Researcher: The surface to cover is a mostly helical face of a phosphopantetheine-binding protein from Streptomycetaceae, where greasy side chains sit among several arginines, with loop residues along the edge. The family is known for carrying a phosphopantetheine arm on a conserved serine. The binder is a 94-residue minibinder.

Target sequence: MSSSSAEENTLRALFAEVLELEPESVGLDDDFFNLGGHSQSAIQLVVRIRSRLGVKLSVGDVFAEPTASGLATRLTRAPKASPSIRRLPRGETTT

Starting binder sequence: SREEMESLMMDLIKEMAGMLKSMLDAGVDVKKIANTLEGMFSTLINALAREYGEDKKDVLQLLKERFIEYLEEVGKFTEEEIEIVRKVFKKLEQ

This is the structural model for those sequences.
Amino acid sequence: MSSSSAEENTLRALFAEVLELEPESVGLDDDFFNLGGHSQSAIQLVVRIRSRLGVKLSVGDVFAEPTASGLATRLTRAPKASPSIRRLPRGETTT
Amino acid sequence: SREEMESLMMDLIKEMAGMLKSMLDAGVDVKKIANTLEGMFSTLINALAREYGEDKKDVLQLLKERFIEYLEEVGKFTEEEIEIVRKVFKKLEQ
Repeated sequence: MSSSSAEENTLRALFAEVLELEPESVGLDDDFFNLGGHSQSAIQLVVRIRSRLGVKLSVGDVFAEPTASGLATRLTRAPKASPSIRRLPRGETTT
Repeated sequence: SREEMESLMMDLIKEMAGMLKSMLDAGVDVKKIANTLEGMFSTLINALAREYGEDKKDVLQLLKERFIEYLEEVGKFTEEEIEIVRKVFKKLEQ
């Protein structure tokens, strides 16, 4: 099993959230745009990826890799958003 | 955070400016360009306000300011082309 299973499931959930589908209905290789996505919904997706995962991903990346599995791979390669001291779900916050 | 939101906003402004340039270069009708921008701006404003807990009016005004400033600074757009964008923001402010 690939080491990015958690990222893949997070992206499936985000696809579903943006497209108003059930997460279980979004397969790892389903094309975001074939599921009903368009450029505006890709903007929503990128905003949610940045805000919730802290990873810089572009709208262009979504067009180039429009599947949960493809984007999960890009998440492991993408530069992290400029962090500030925040209460993020990651362990980057100071006490 | 406001800083994280602004960084994301700038990244997306650069992408949207590139899409605008592509539509202009392809000769896409101005009305279609305006409608496309309106949808993208409205979606972005709502998404940023929701995800970062910011006021929609503040996000709209910030987006307008930064987008117009970017278009002017990169020097690839005529004043008429920038006016398309100004009219879209004027409509969203109503």

What holds the two together at the outset?

Modeller: Helices 1 and 2 of the binder. On helix 1, Asp11 forms a salt bridge with target Arg50, Leu8 lies against target Val47 and Arg50, and the Glu15 side chain hydrogen-bonds to the backbone of target Val59 and Gly60. On helix 2, Met40, Thr43, Leu44, Ala47 and Leu48 line target Gln40, Ile43, Gln44 and Val47, while Glu51 pairs with target Arg52 and hydrogen-bonds to target Ser51. Everything said here, structures and rankings alike, comes from computed predictions; nothing is measured.

Researcher: Round 1 makes two substitutions near the start of helix 1, E3D and E4Q. What do they do?

Modeller: They leave the score about level, so the start remains the running best. Glu3 and Glu4 only graze target residues around Ser82 to Arg86, and their replacements hold nothing steadily. Little contact is at stake, which probably explains the small effect.

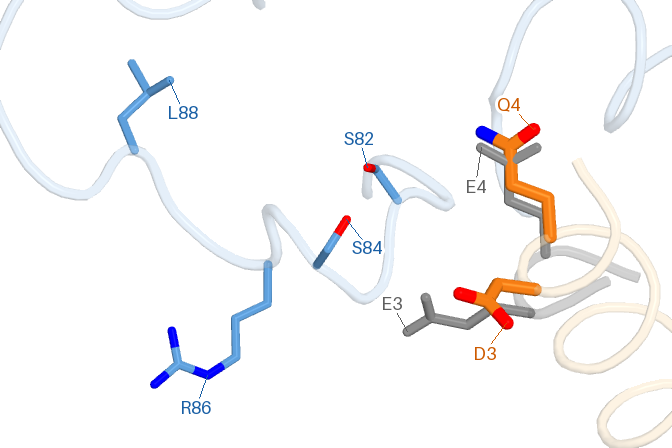
Close-up of E3D and E4Q near target Ser82, Ser84, Arg86 and Leu88, with old side chains gray, new ones orange and target residues blue. In every panel, a dashed line is a polar contact in that particular model; some don't hold up in repeat predictions, and the text doesn't count them.

Researcher: Round 2 pairs L8M on helix 1 with E51V on helix 2.

Modeller: Far inferior by the score, and not kept. Glu51 starts with its salt bridge to target Arg52 and its hydrogen bond to target Ser51. The variant's predicted placement is too uncertain to read new contacts. Valine has no charge to offer an arginine, a likely part of the loss, though L8M is not tested apart.

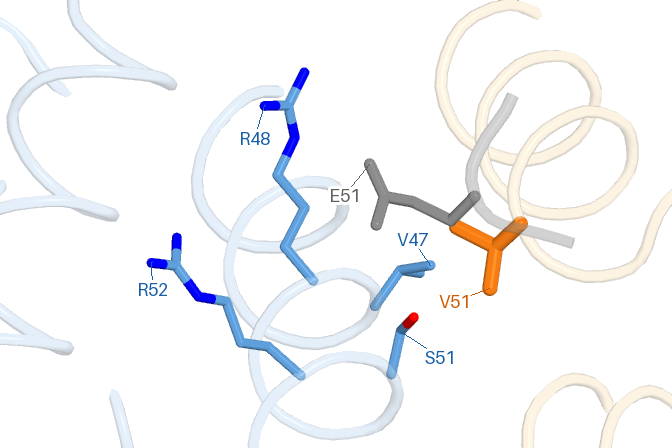
Close-up of E51V beside target Val47, Arg48, Ser51 and Arg52.

Researcher: Round 3 puts isoleucine at the same place, E51I, together with E4M.

Modeller: Also far inferior, so the start stands. Again the model finds no trustworthy placement. Isoleucine, like valine, cannot replace the acid's charge, but E4M shares the round and the blame cannot be divided.

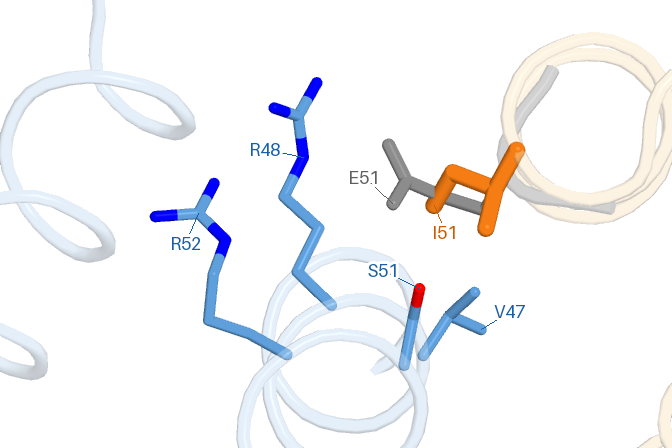
Close-up of E51I beside target Val47, Arg48, Ser51 and Arg52.

Researcher: Round 4 has three substitutions: S1E at the loose front end, and M40F and A47W on helix 2.

Modeller: Far inferior, and set aside. Met40 originally rests on target Ile43 and Ala47 on target Val47; afterwards no placement is reliable. Tryptophan is far bulkier than alanine and may not fit where the helix lies close, but nothing separates it from the other two.

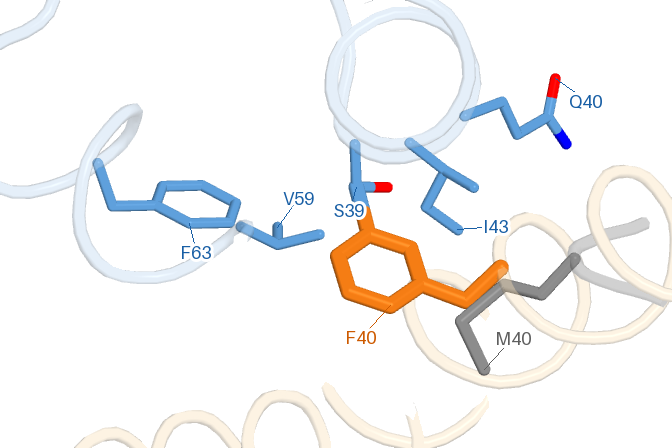
Close-up of M40F near target Ser39, Gln40, Ile43, Val59 and Phe63.

Researcher: Round 5 trims a side chain in the middle of that helix, T43S, alongside S1T.

Modeller: Inferior by the score, and not carried forward. Thr43 touches target Gln40 and Gln44; Ser43 keeps only Gln40, while Ala47 picks up Gln44. That exchange looks nearly even, so the contacts do not really explain the drop.

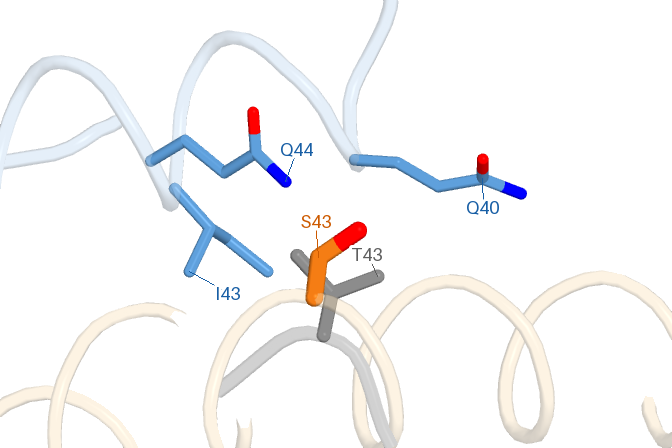
Close-up of T43S near target Gln40, Ile43 and Gln44.

Researcher: Round 6 tries alanine there, T43A, with E4M.

Modeller: Superior by the score, so both substitutions enter the running best. Ala43 keeps target Gln40, Ala47 again reaches target Gln44, and Glu51 adds a salt bridge to target Arg48. Met4 has no steady contact. The extra charge pairing may help, but the pair is untested separately, and at position 43 itself the contacts match those of serine.

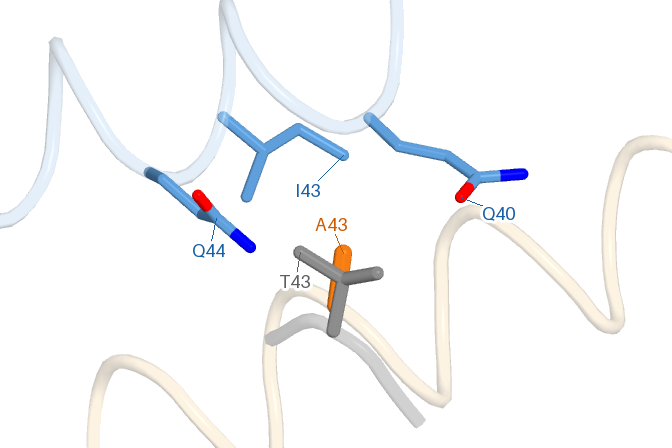
Close-up of T43A near target Gln40, Ile43 and Gln44.

Researcher: Round 7 returns to helix 1 with L8A and M10D.

Modeller: Superior again, and both are carried forward. Leu8 gives up target Val47, and Ala8 keeps only target Arg50. Residue 10 meets no target residue before or after. Meanwhile Met4 settles on target Ala81 and Ser82, and the Ser7 side chain hydrogen-bonds to the backbone of Ser82. A smaller residue 8 perhaps lets helix 1 sit closer, though that is only an inference.

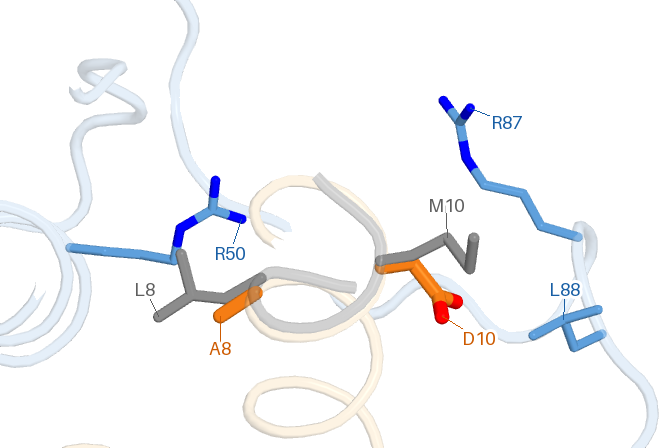
Close-up of L8A and M10D with target Arg50, Arg87 and Leu88, the old binder laid onto the new pose.

Researcher: Round 8 combines E15N on helix 1, L44I on helix 2 and E69K on helix 3.

Modeller: Far inferior; the running best is unchanged. Glu15 had target Ser58 and Val59 beneath it and hydrogen bonds to the backbone of Val59 and Gly60. Asn15 merely grazes Ser58. Ile44 still meets target Ile43, Lys69 faces no target residue, and the whole pose shifts, taking Met4 off its neighbors. Asparagine's shorter, uncharged side chain is the likeliest weakness, not a proven one.

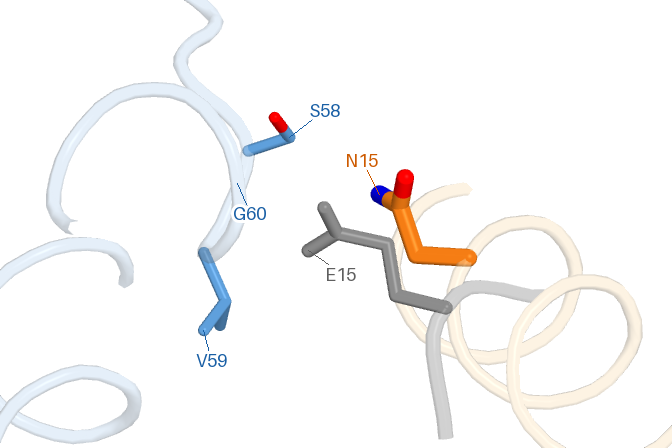
Close-up of E15N near target Ser58, Val59 and Gly60.

Researcher: Round 9 changes two neighbors on helix 1, E6L and S7D.

Modeller: About level, so neither is kept. Ser7 loses its hydrogen bond to the backbone of target Ser82, and Asp7 forms salt bridges with target Arg50 and Lys56 instead. Met4 also lets go of Ala81, Ser82 and Pro83, while residue 6 has no steady contact either way. The new charge pairs plausibly offset what is lost.

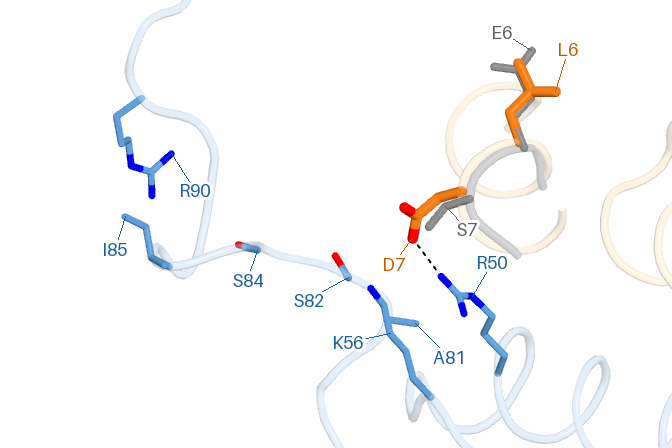
Close-up of E6L and S7D near target Arg50, Lys56, Ala81, Ser82, Ser84, Ile85 and Arg90.

Researcher: Round 10 brings S7D back with M40W on helix 2 and E65R on helix 3.

Modeller: Superior by the score, and all three join the running best. Asp7 pairs with target Arg50. Trp40 keeps Met40's contact with target Ile43 and adds target Ser39, including a hydrogen bond. Arg65 touches nothing steadily. Trp40's broad aromatic surface is a reasonable source of the gain, though the three arrive together.

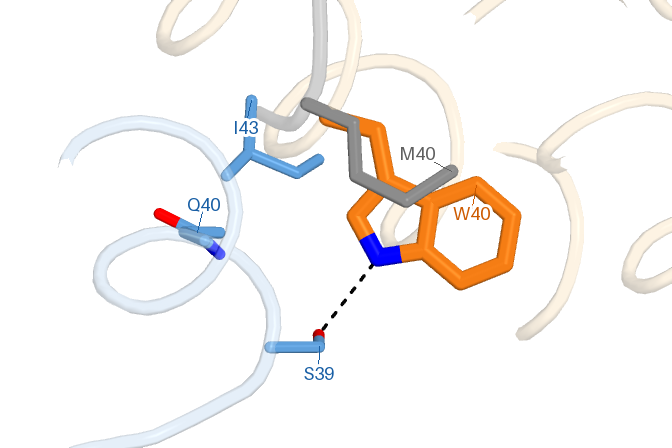
Close-up of M40W near target Ser39, Gln40 and Ile43.

Researcher: Round 11 lengthens that acid, D7E, and places histidine on helix 2, A47H.

Modeller: Far inferior, and rejected. Glu7 trades target Arg50 for target Lys56, so a salt bridge remains. His47 keeps target Val47 but loses target Gln44. Histidine's extra bulk looks the more suspect of the two, without being isolated.

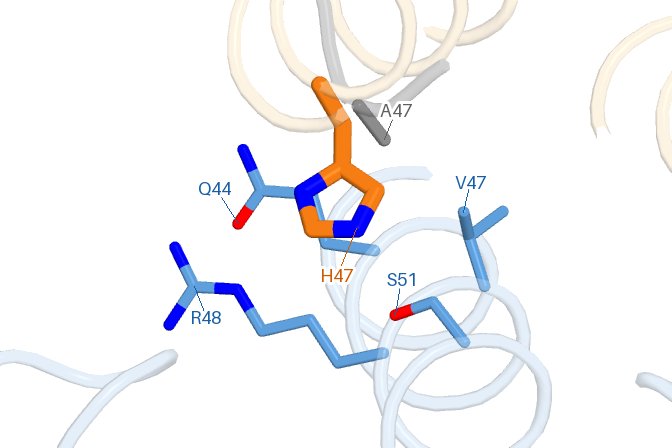
Close-up of A47H near target Gln44, Val47, Arg48 and Ser51.

Researcher: Round 12 has D11S and L12I on helix 1 and E51A on helix 2.

Modeller: Far inferior, so nothing changes hands. Ser11 only skims target Arg50, where Asp11 had a salt bridge. Ala51 loses the pairs with target Arg48 and Arg52 and the hydrogen bond to Ser51. Ile12 makes only faint contacts, as Leu12 did, and the pose moves. Losing two acids opposite arginines probably accounts for much of it.

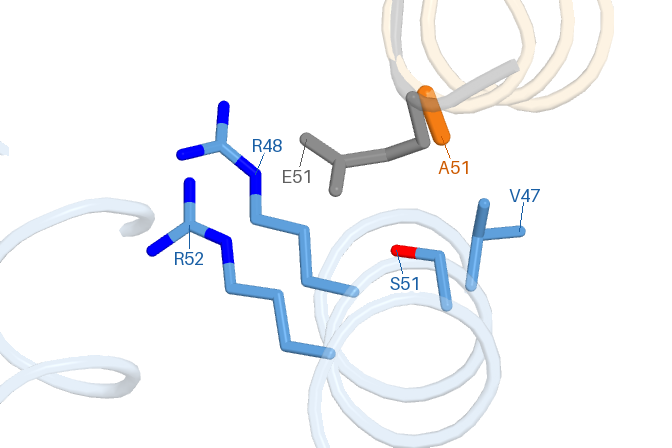
Close-up of E51A near target Val47, Arg48, Ser51 and Arg52.

Researcher: Round 13 is D11N and E15Y on helix 1, with G39Q at helix 2.

Modeller: Far inferior once more. Asn11 only skims target Arg50, and Tyr15 keeps target Val59 but none of Glu15's hydrogen bonds. Residue 39 stays marginal beside target Gln40. Trp40 gains target Gln40, yet that does not make up the difference. Two acids lose their charge here, a plausible cause.

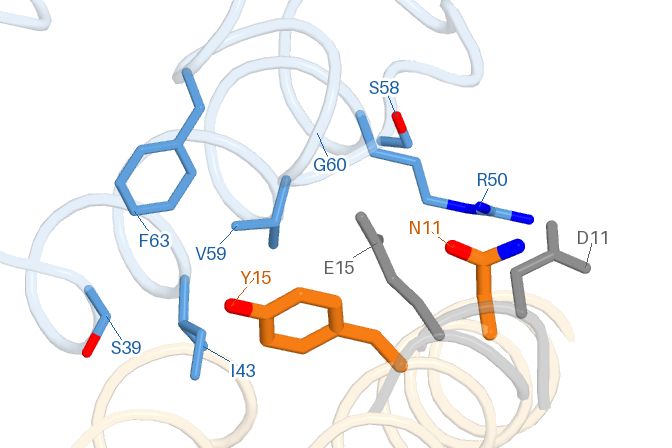
Close-up of D11N and E15Y near target Ser39, Ile43, Arg50, Ser58, Val59, Gly60 and Phe63.

Researcher: Round 14 reverses the charge, D11R, and adds M16I one helical turn on.

Modeller: Inferior, though not by the widest margin. Arg11 now faces target Arg50, like charge against like, and Glu15 loses its hydrogen bond to the backbone of Gly60. Ile16 gains target Ile43. The charge clash is the likely cost, and the running best holds.

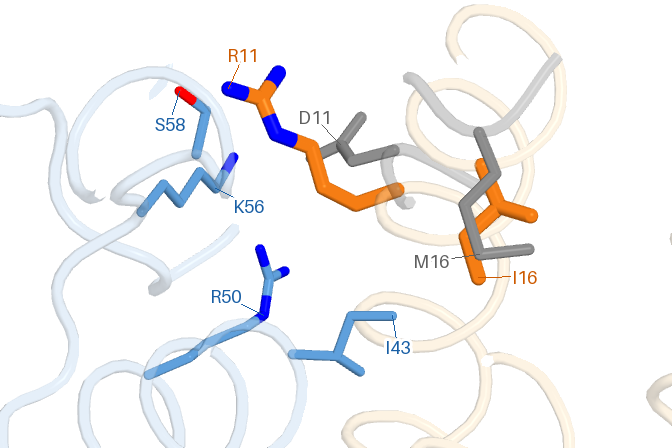
Close-up of D11R and M16I near target Ile43, Arg50, Lys56 and Ser58.

Researcher: Round 15 makes L48P and Y52A, both on helix 2.

Modeller: Far inferior. Leu48 leaves target Val47, Tyr52 leaves target Ser51, and neither replacement holds anything. Contacts from Met4, Ala47 and Glu51 go too. Proline tends to break helices, which fits so broad a loss, but Y52A may contribute.

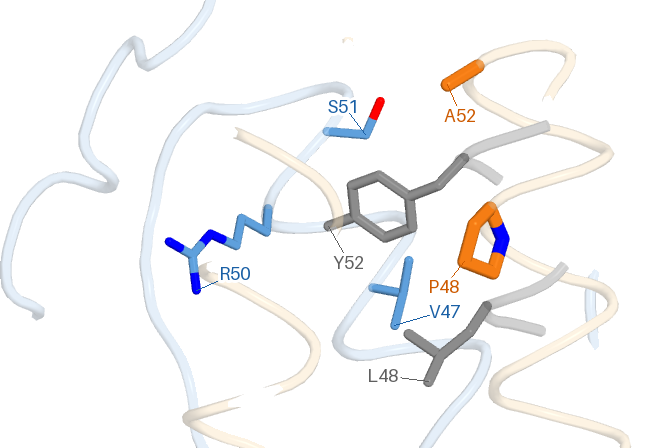
Close-up of L48P and Y52A near target Val47, Arg50 and Ser51.

Researcher: Round 16 shortens an acid, E15D, and removes a charge on helix 2, R50V.

Modeller: About level, and not adopted. Asp15 keeps target Ser58 and the hydrogen bond to the backbone of Val59, but not the one to Gly60. Binder Arg50 sits near target Arg48 and Arg52, an unfavorable match in charge, and Val50 touches nothing steadily. A small loss and a small relief may cancel.

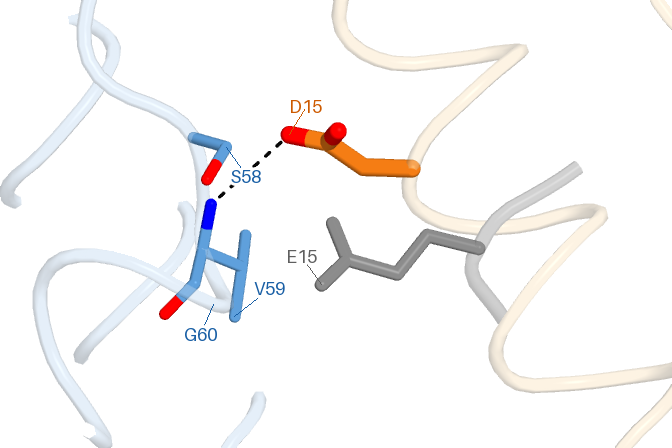
Close-up of E15D near target Ser58, Val59 and Gly60.

Researcher: Round 17 joins E15L to A43P.

Modeller: Far inferior, with no dependable placement to read. Leu15 cannot supply the acid's hydrogen bonds, and proline at 43 threatens helix 2. Either could be responsible.

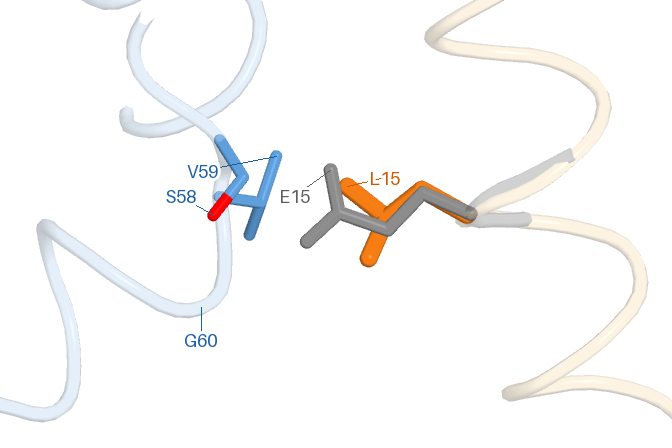
Close-up of E15L near target Ser58, Val59 and Gly60, the variant laid onto the earlier design's pose.

Researcher: So which design stands at the end?

Modeller: The one from round 10, far superior to the start by the score. It carries E4M, S7D, L8A, M10D, M40W, T43A and E65R, and its predicted interface is confident.

Final binder sequence: SREMMEDAMDDLIKEMAGMLKSMLDAGVDVKKIANTLEGWFSALINALAREYGEDKKDVLQLLKRRFIEYLEEVGKFTEEEIEIVRKVFKKLEQ

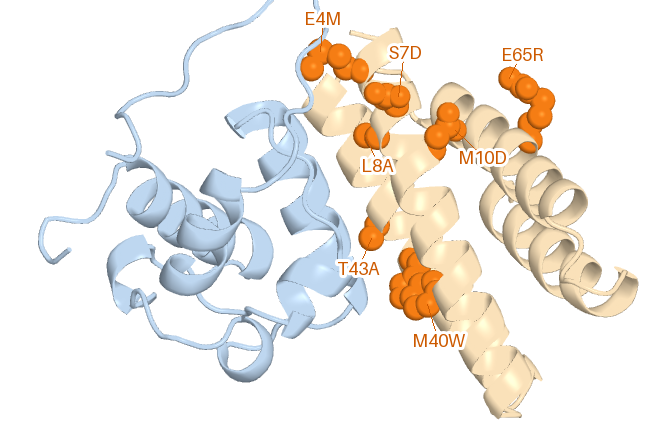
The whole final complex, target pale blue and binder pale orange, with side chains that differ from the start as orange spheres.

Researcher: What does this target want from a binder?

Modeller: The predictions favor acids facing its basic residues. Asp11 and Glu51 carry that role: every neutral or reversed replacement sits in an inferior round, always with company. Asp7 adds a further pair with target Arg50. Position 15 favors an acid too; aspartate holds level, while asparagine, tyrosine and leucine all fall in far inferior rounds.

Helix 2 favors a fitted greasy face. Trp40 covers target Ser39 and Ile43, Leu44 and Leu48 meet Ile43 and Val47, and positions 43 and 47 favor alanine. Tryptophan and histidine at 47 both appear in far inferior rounds, as does proline at 43 and 48. Why serine at 43 trails alanine remains unclear, since their partners differ.

What to avoid, then, is neutral residues at 11 and 51, positive charge at 11, bulk at 47 and proline within helix 2. Residues with no steady contact, such as 10 and 65, offer no contact-based lesson. Most substitutions travel in groups, so these are leanings, and whether any design really binds is unknown.